Scientist: The target is a UspA domain-containing protein: MDTEKRAVVLACVTMQFECDRIIKFAKQIADDTDCELRVLSVLEPTHDYTEAAWQIEYLNMVAKQFGADMTILFDKNADCAAAGFAEDNNVTRIVTGLHDGGEESFLVGFNRLLPEMPLTMVTKDNMVYSMDVCKVCS

The starting minibinder is: QLERRPDRLSYRFSADDPPLSSSGGGFRAVVEALLRWGNAWLNEGTPEEIEAAERELEEQVRRARQ

The two are predicted to dock like this:
């Protein structure tokens, strides 16, 4: 009870080189709001272990640079997995990448599962979009 | 740290974990074992296959921490 549980800003990453940009932006939000930063990557089955291993090693290096724990989660349904993780870990904001194609089903599915969760999307051009319907509790 | 439930499998890397360069490549062995564990799970491996992959992952983590 007397242990303060910090709110978590969650960086959800699935891309190699763009993960550092997403995590850096999430770190800035976490610092600005006095939240903990955590990193989540949801993995699907892979047959190229060398590529996947390199991606995980790089992601871990970036997460450690910003003092964030990294969780690798194995699930075929990334939207469900991320939503469940967010509910289990006091996550109050999600930061993720937005690209041309590839993320549409994740973003739609995640927003359907947690419609009141603030979701910040960062593009390769550093355009930032937020899906925030109402800020009543903030 | 590993977590296995009926509908999910995950592993948490602490920010305190040894850096890759100081482990001399032991972290890579952990990551490869992690990937085999996750693939066994996702490809609906037998309980024996999943448990063997999990034991290998735990062994690689133990080695990397020494």

All structures are predicted, and effects on binding are computed from them rather than measured.

What happens with the binder substitutions p.Asp17Arg, p.Arg28Asn and p.Gly38Tyr?

Colleague: Asp17's backbone hydrogen-bonds to target Lys64, Arg28 salt-bridges target Glu57, and Gly38 grazes target Phe74. The calculation strongly disfavors this candidate. No reliable complex emerges, so blaming a lost salt bridge or crowding is guesswork.

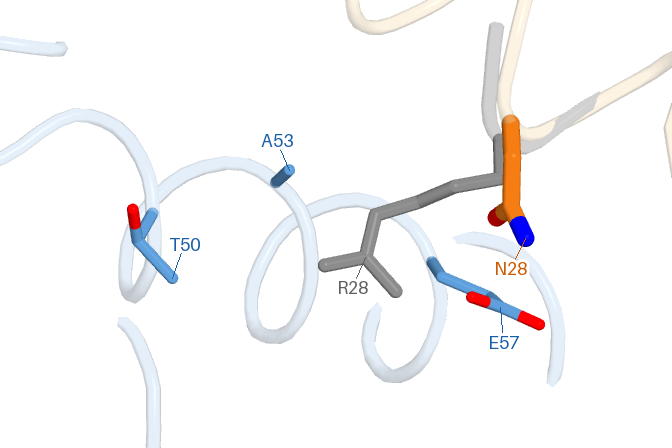
Binder p.Arg28Asn (old side chain gray, new orange) with target Thr50, Ala53 and Glu57 (blue). Only one of the repeated predictions is pictured each time, with dashes for its possible hydrogen bonds; only those that persist from model to model count as bonds in the text.

Scientist: And p.Arg8His, p.Tyr11Ala and p.Arg36Lys?

Colleague: Arg8 touches target Leu73 and salt-bridges target Asp88, Tyr11 pairs backbones with target Ile72, and Arg36 meets target Tyr49. Computed binding goes down. Ala11 and Lys36 preserve their contacts, but His8 only brushes target Asp75, making it the likeliest cause.

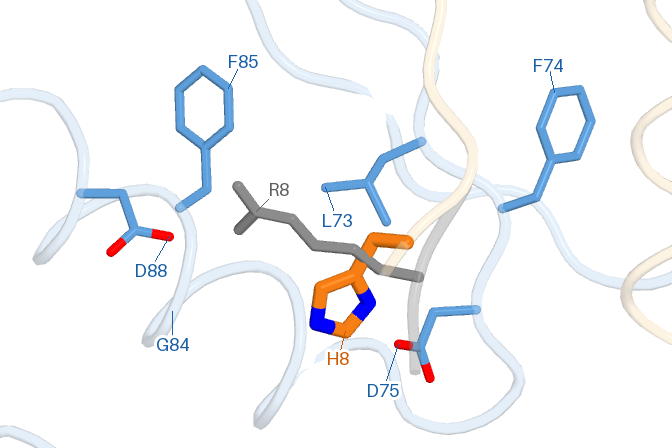
Binder p.Arg8His with target Leu73, Asp75 and Asp88.

Scientist: What about p.Tyr11Asn, p.Pro19Glu and p.Leu35Phe?

Colleague: Tyr11 is in the pairing strand, Pro19 has no steady partner, and helical Leu35 nestles among target Tyr49, Ala52, Ala53 and Ile56. These are expected to hurt badly. The binder's placement becomes uncertain; perhaps phenylalanine overfills leucine's site.

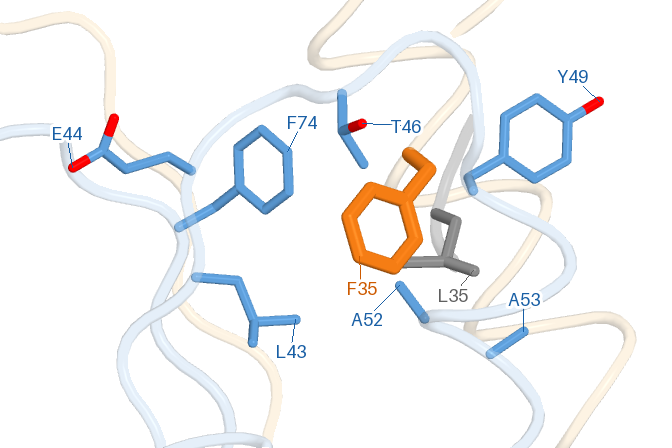
Binder p.Leu35Phe with target Tyr49, Ala52 and Ala53.

Scientist: How do p.Ser10Phe, p.Pro18Ile, p.Gly38Val and p.Leu42Met fare?

Colleague: Ser10 touches target Leu73, Pro18 is unengaged, Gly38 faces target Phe74, and Leu42 contacts target Glu44, Pro45 and Phe74 through Lys76. The calculation disfavors them. Phe10 adds target Thr71 and Val38 presses against target Phe74, but Met42 retains only target Pro45, a loss that may outweigh those gains.

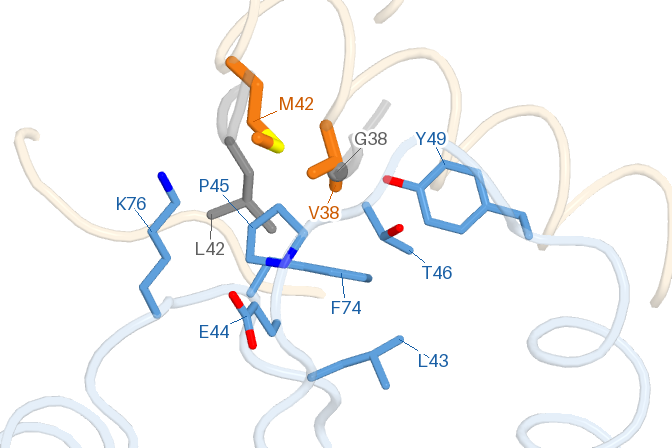
Binder p.Leu42Met and p.Gly38Val with target Pro45 and Phe74.

Scientist: And p.Asp16Glu, p.Asp17Gln and p.Asn39Ile?

Colleague: Asp16 lacks a partner, Asp17 holds target Lys64, and Asn39 hydrogen-bonds to target Thr46 and Tyr49. Computed binding is essentially unchanged, so the starting design remains the template. Ile39 still leans on target Tyr49, while those hydrogen bonds disappear, suggesting they are dispensable.

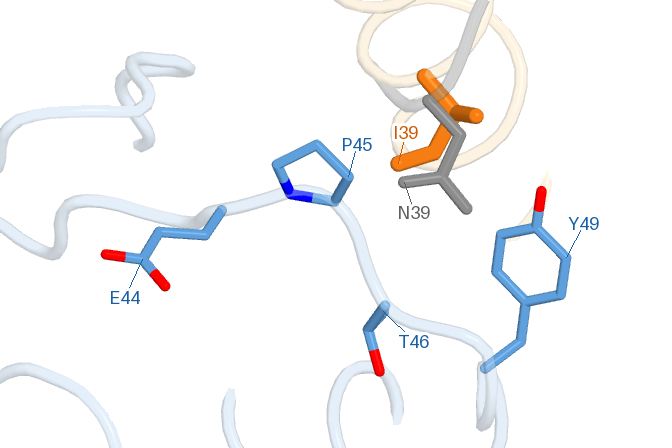
Binder p.Asn39Ile with target Thr46 and Tyr49.

Scientist: What of p.Ser10Phe, p.Arg12Glu, p.Ala15Glu and p.Leu34Met?

Colleague: Ser10 meets target Leu73, and Arg12 salt-bridges target Asp69 beside target Arg38. Ala15 rests against target Gly67 and Ala68, and Leu34 against target Ile72 and Phe74. The set is expected to hurt. Glu12 pairs with target Arg38 but may repel target Asp69, and Glu15 loses target Ala68. Met34 keeps leucine's partners.

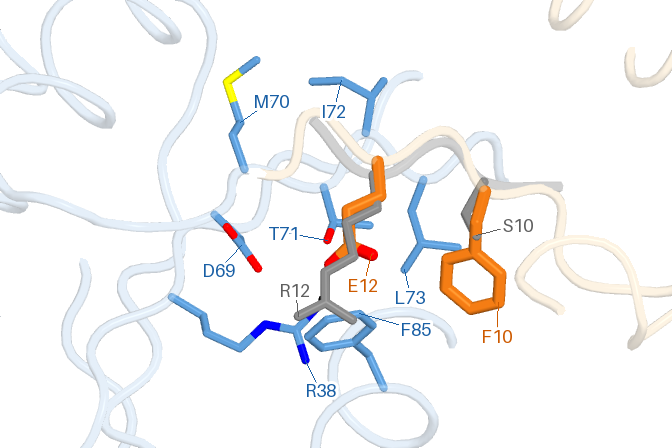
Binder p.Arg12Glu and p.Ser10Phe with target Arg38, Asp69 and Leu73.

Scientist: Suppose we combine p.Arg8His, p.Asp17Leu and p.Leu34Tyr?

Colleague: The originals reach target Asp88, Lys64 and the Ile72/Phe74 patch, respectively. Computed binding goes down sharply. Tyrosine might be too bulky for that hydrophobic patch, but there is no trustworthy structure to check.

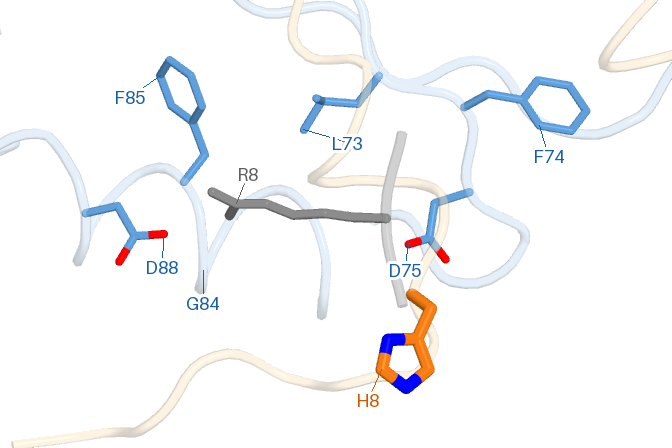
Binder p.Arg8His with target Leu73 and Asp88.

Scientist: How about p.Phe13Leu, p.Ala15Ser and p.Phe27Tyr?

Colleague: Phe13 covers target Met70 and Ile72, Ala15 adjoins target Gly67 and Ala68, and Phe27 lies against target Glu57 and Asn60. This candidate is disfavored by the calculation. Ser15 keeps alanine's contacts, but Leu13 misses target Ile72 and Tyr27 disengages, so lost packing probably matters.

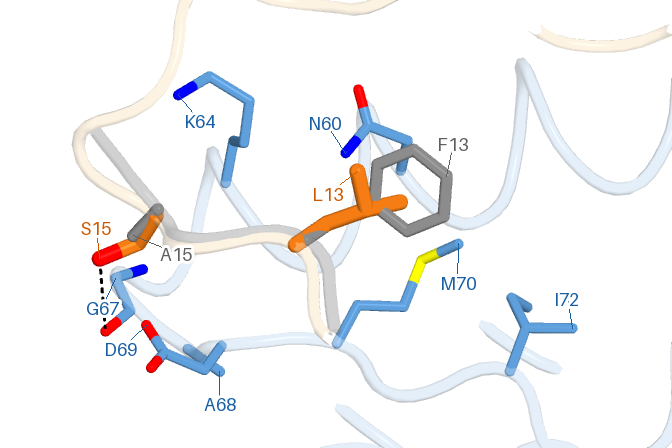
Binder p.Ala15Ser and p.Phe13Leu with target Ala68, Met70 and Ile72.

Scientist: And p.Phe13His, p.Asp16Phe and p.Arg36Met?

Colleague: Phe13 sits on target Met70 and Ile72, Asp16 is free, and Arg36 touches target Tyr49. The substitutions are expected to hurt greatly. No dependable arrangement is predicted, though polar histidine plausibly suits that greasy surface poorly.

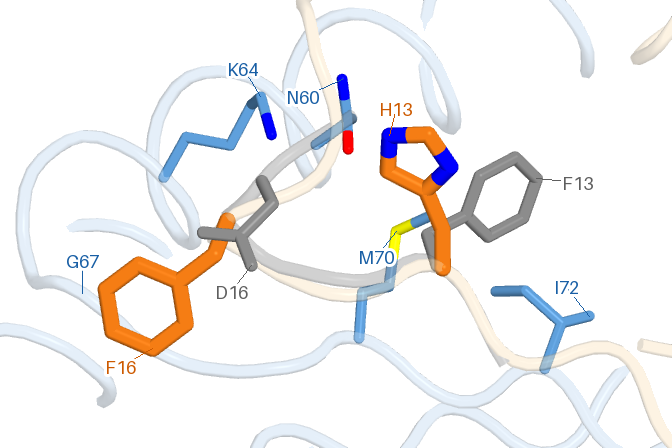
Binder p.Phe13His and p.Asp16Phe with target Lys64, Met70 and Ile72.

Scientist: What comes of p.Arg8His, p.Phe13Lys, p.Ala15Gln and p.Phe27Thr?

Colleague: The old residues' partners include target Asp88, Ile72, Ala68 and Asn60, respectively. Computed binding goes down. Each of those contacts vanishes, although Lys13 still pairs backbones with target Met70, so the cost may be shared.

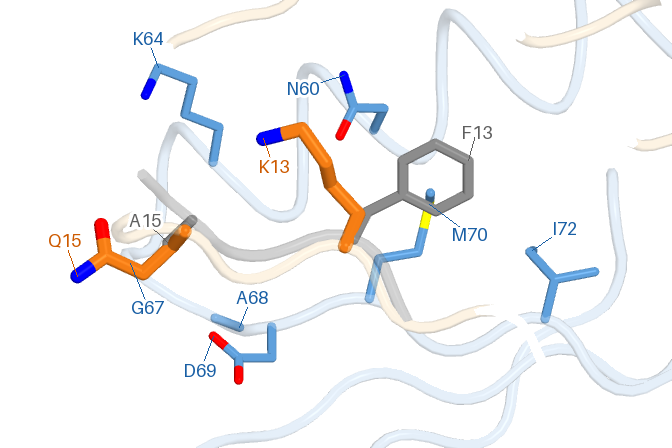
Binder p.Ala15Gln and p.Phe13Lys with target Ala68, Met70 and Ile72.

Scientist: And p.Phe13Ile, p.Ser14Glu and p.Arg36Lys?

Colleague: Phe13 spans target Met70 and Ile72, Ser14 skims target Lys64 and Asp69, and Arg36 meets target Tyr49. The calculation disfavors this combination. Ile13 loses target Ile72, suggesting hydrophobicity without reach is insufficient. However, Glu14 also abuts the target's acidic Asp69, and Lys36 loosens from target Tyr49.

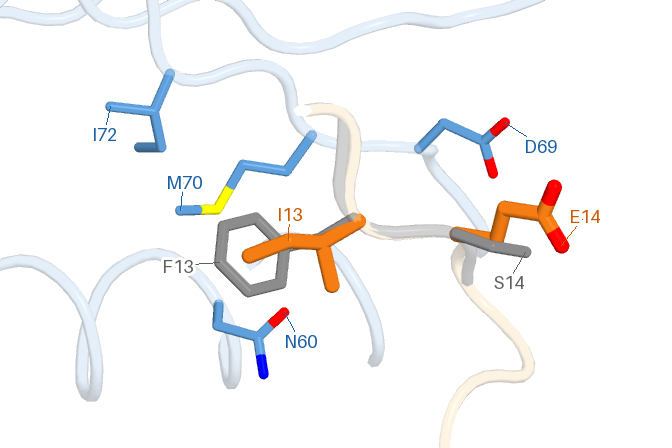
Binder p.Phe13Ile and p.Ser14Glu with target Asp69, Met70 and Ile72.

Scientist: What follows from p.Arg8His, p.Leu9Phe, p.Pro18Gln and p.Gly38Val?

Colleague: In the strand, Arg8 salt-bridges target Asp88 and Leu9 pairs backbones with target Phe74, which helical Gly38 also skims. Pro18, in a loop, has no steady partner. Computed binding goes down steeply. The predicted complex is too uncertain to reveal why, though His8 may again miss target Asp88, and the larger Phe9 and Val38 might together crowd target Phe74.

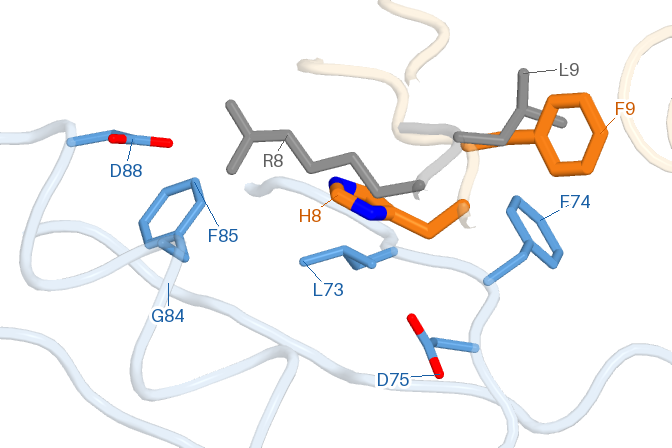
Binder p.Arg8His and p.Leu9Phe with target Leu73, Phe74 and Asp88.

Scientist: What about p.Leu9Met, p.Phe13Ser and p.Asp17Glu?

Colleague: The original backbones bond to target Phe74, Met70 and Lys64, respectively. This set is expected to hurt. Strand pairing survives and Ser13 hydrogen-bonds to target Asn60, but that apparently cannot replace the ring's contact with target Ile72. Glu17 also loses the bond to target Lys64, which may add to the cost.

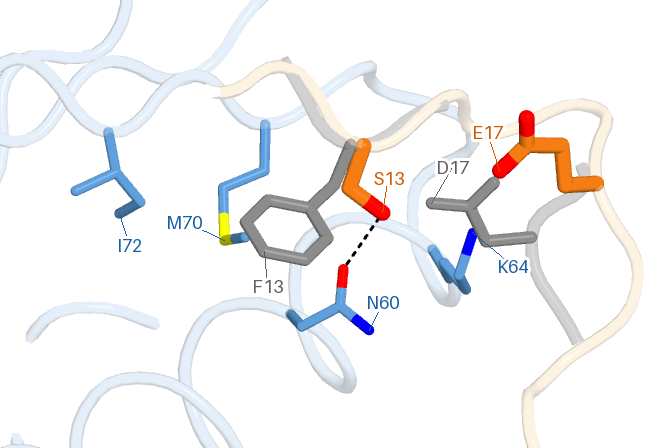
Binder p.Phe13Ser and p.Asp17Glu with target Asn60, Lys64, Met70 and Ile72.

Scientist: And p.Ser14Arg, p.Ala29Gly and p.Val31Ala?

Colleague: Ser14 lightly contacts target Lys64 and Asp69, Ala29 has no partner, and Val31 faces target Ala53 and Ile56. Computed binding goes up, and this candidate becomes the template. Arg14 salt-bridges target Asp69, Ala31 keeps valine's partners, and binder Phe27 gains target Ile56. Charge pairing and a closer helix fit may both contribute.

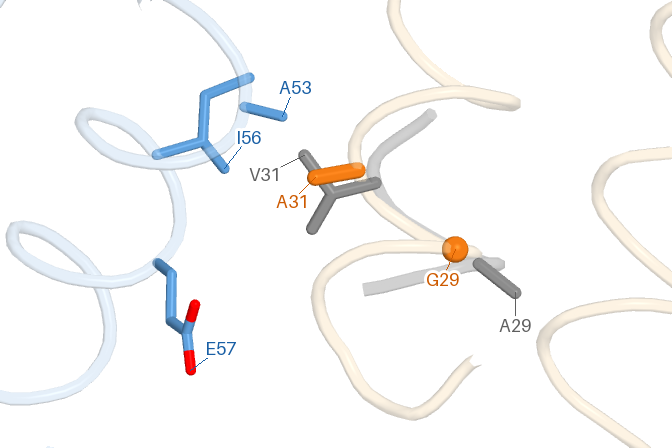
Binder p.Val31Ala and p.Ala29Gly with target Ala53, Ile56 and Glu57.

Scientist: On that template, what do p.Arg12Gly, p.Asp17Glu and p.Leu42Lys do?

Colleague: Arg12 pairs with target Asp69, Asp17 holds target Lys64, and Leu42 fills the site around target Pro45 and Phe74. The calculation strongly disfavors them. Glu17 keeps its backbone bond, but Gly12 forfeits the salt bridge and Lys42 retains only target Pro45; both losses probably count.

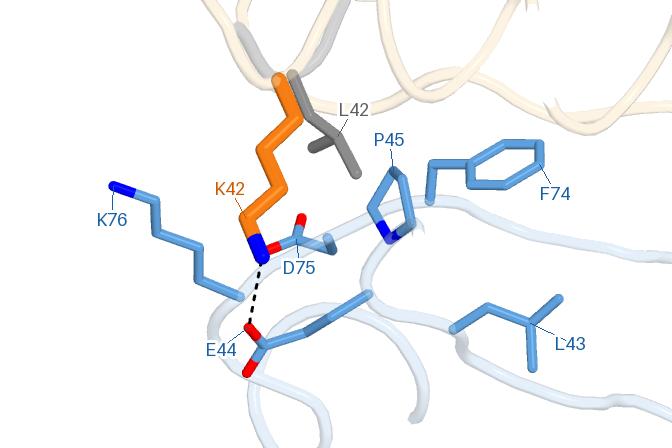
Binder p.Leu42Lys with target Pro45, Phe74 and Lys76.

Scientist: And p.Gln1Ser, p.Gly24Pro, p.Trp41Phe and p.Gln60Ala?

Colleague: Only Trp41 approaches the target, grazing its Phe74. This candidate is favored by the calculation and becomes the template. Phe41 remains peripheral, binder Ser22 gains a hydrogen bond to target Glu57, and binder Leu9 loses packing against target Phe74. Proline might steady the loop, but the contacts offer no clear explanation.

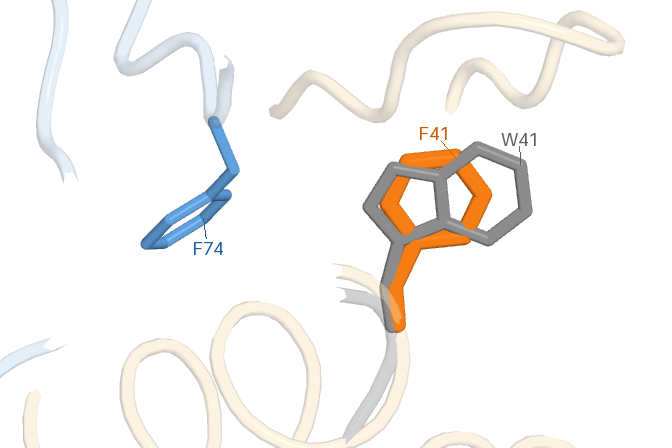
Binder p.Trp41Phe with target Phe74.

Scientist: Which design is best overall?

Colleague: That one, which also carries p.Ser14Arg, p.Ala29Gly and p.Val31Ala. The calculation strongly favors it over the start, with a confidently predicted interface: SLERRPDRLSYRFRADDPPLSSSPGGFRGVAEALLRWGNAFLNEGTPEEIEAAERELEEAVRRARQ

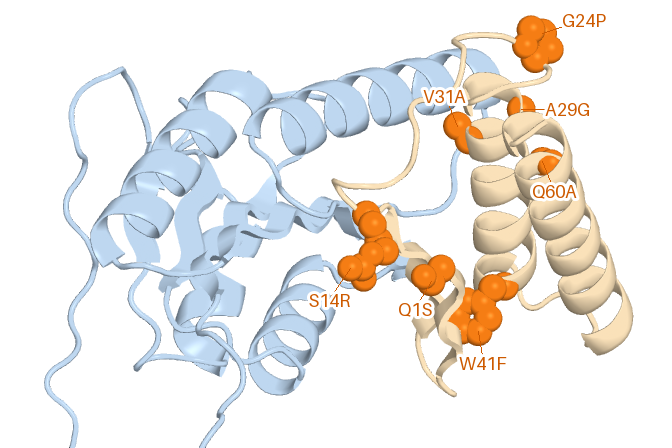
The final complex, with target pale blue, binder pale orange and changed side chains as orange spheres.

Scientist: What does this target want from a binder?

Colleague: The predictions favor a strand whose positions 9, 11 and 13 pair with target Phe74, Ile72 and Met70. They favor phenylalanine at 13, a small residue at 15, and arginines at 8, 12 and 14, the latter two near target Asp69. On the binder's helix, they favor Phe27, a small Ala31, and leucines at 34, 35 and 42, with Arg28 facing target Glu57.

Every candidate combines substitutions, so individual preferences are inferences. Still, the predictions argue against losing position 13's reach to target Ile72, placing acids against target Asp69, or trading binder Leu42 for a long, flexible side chain.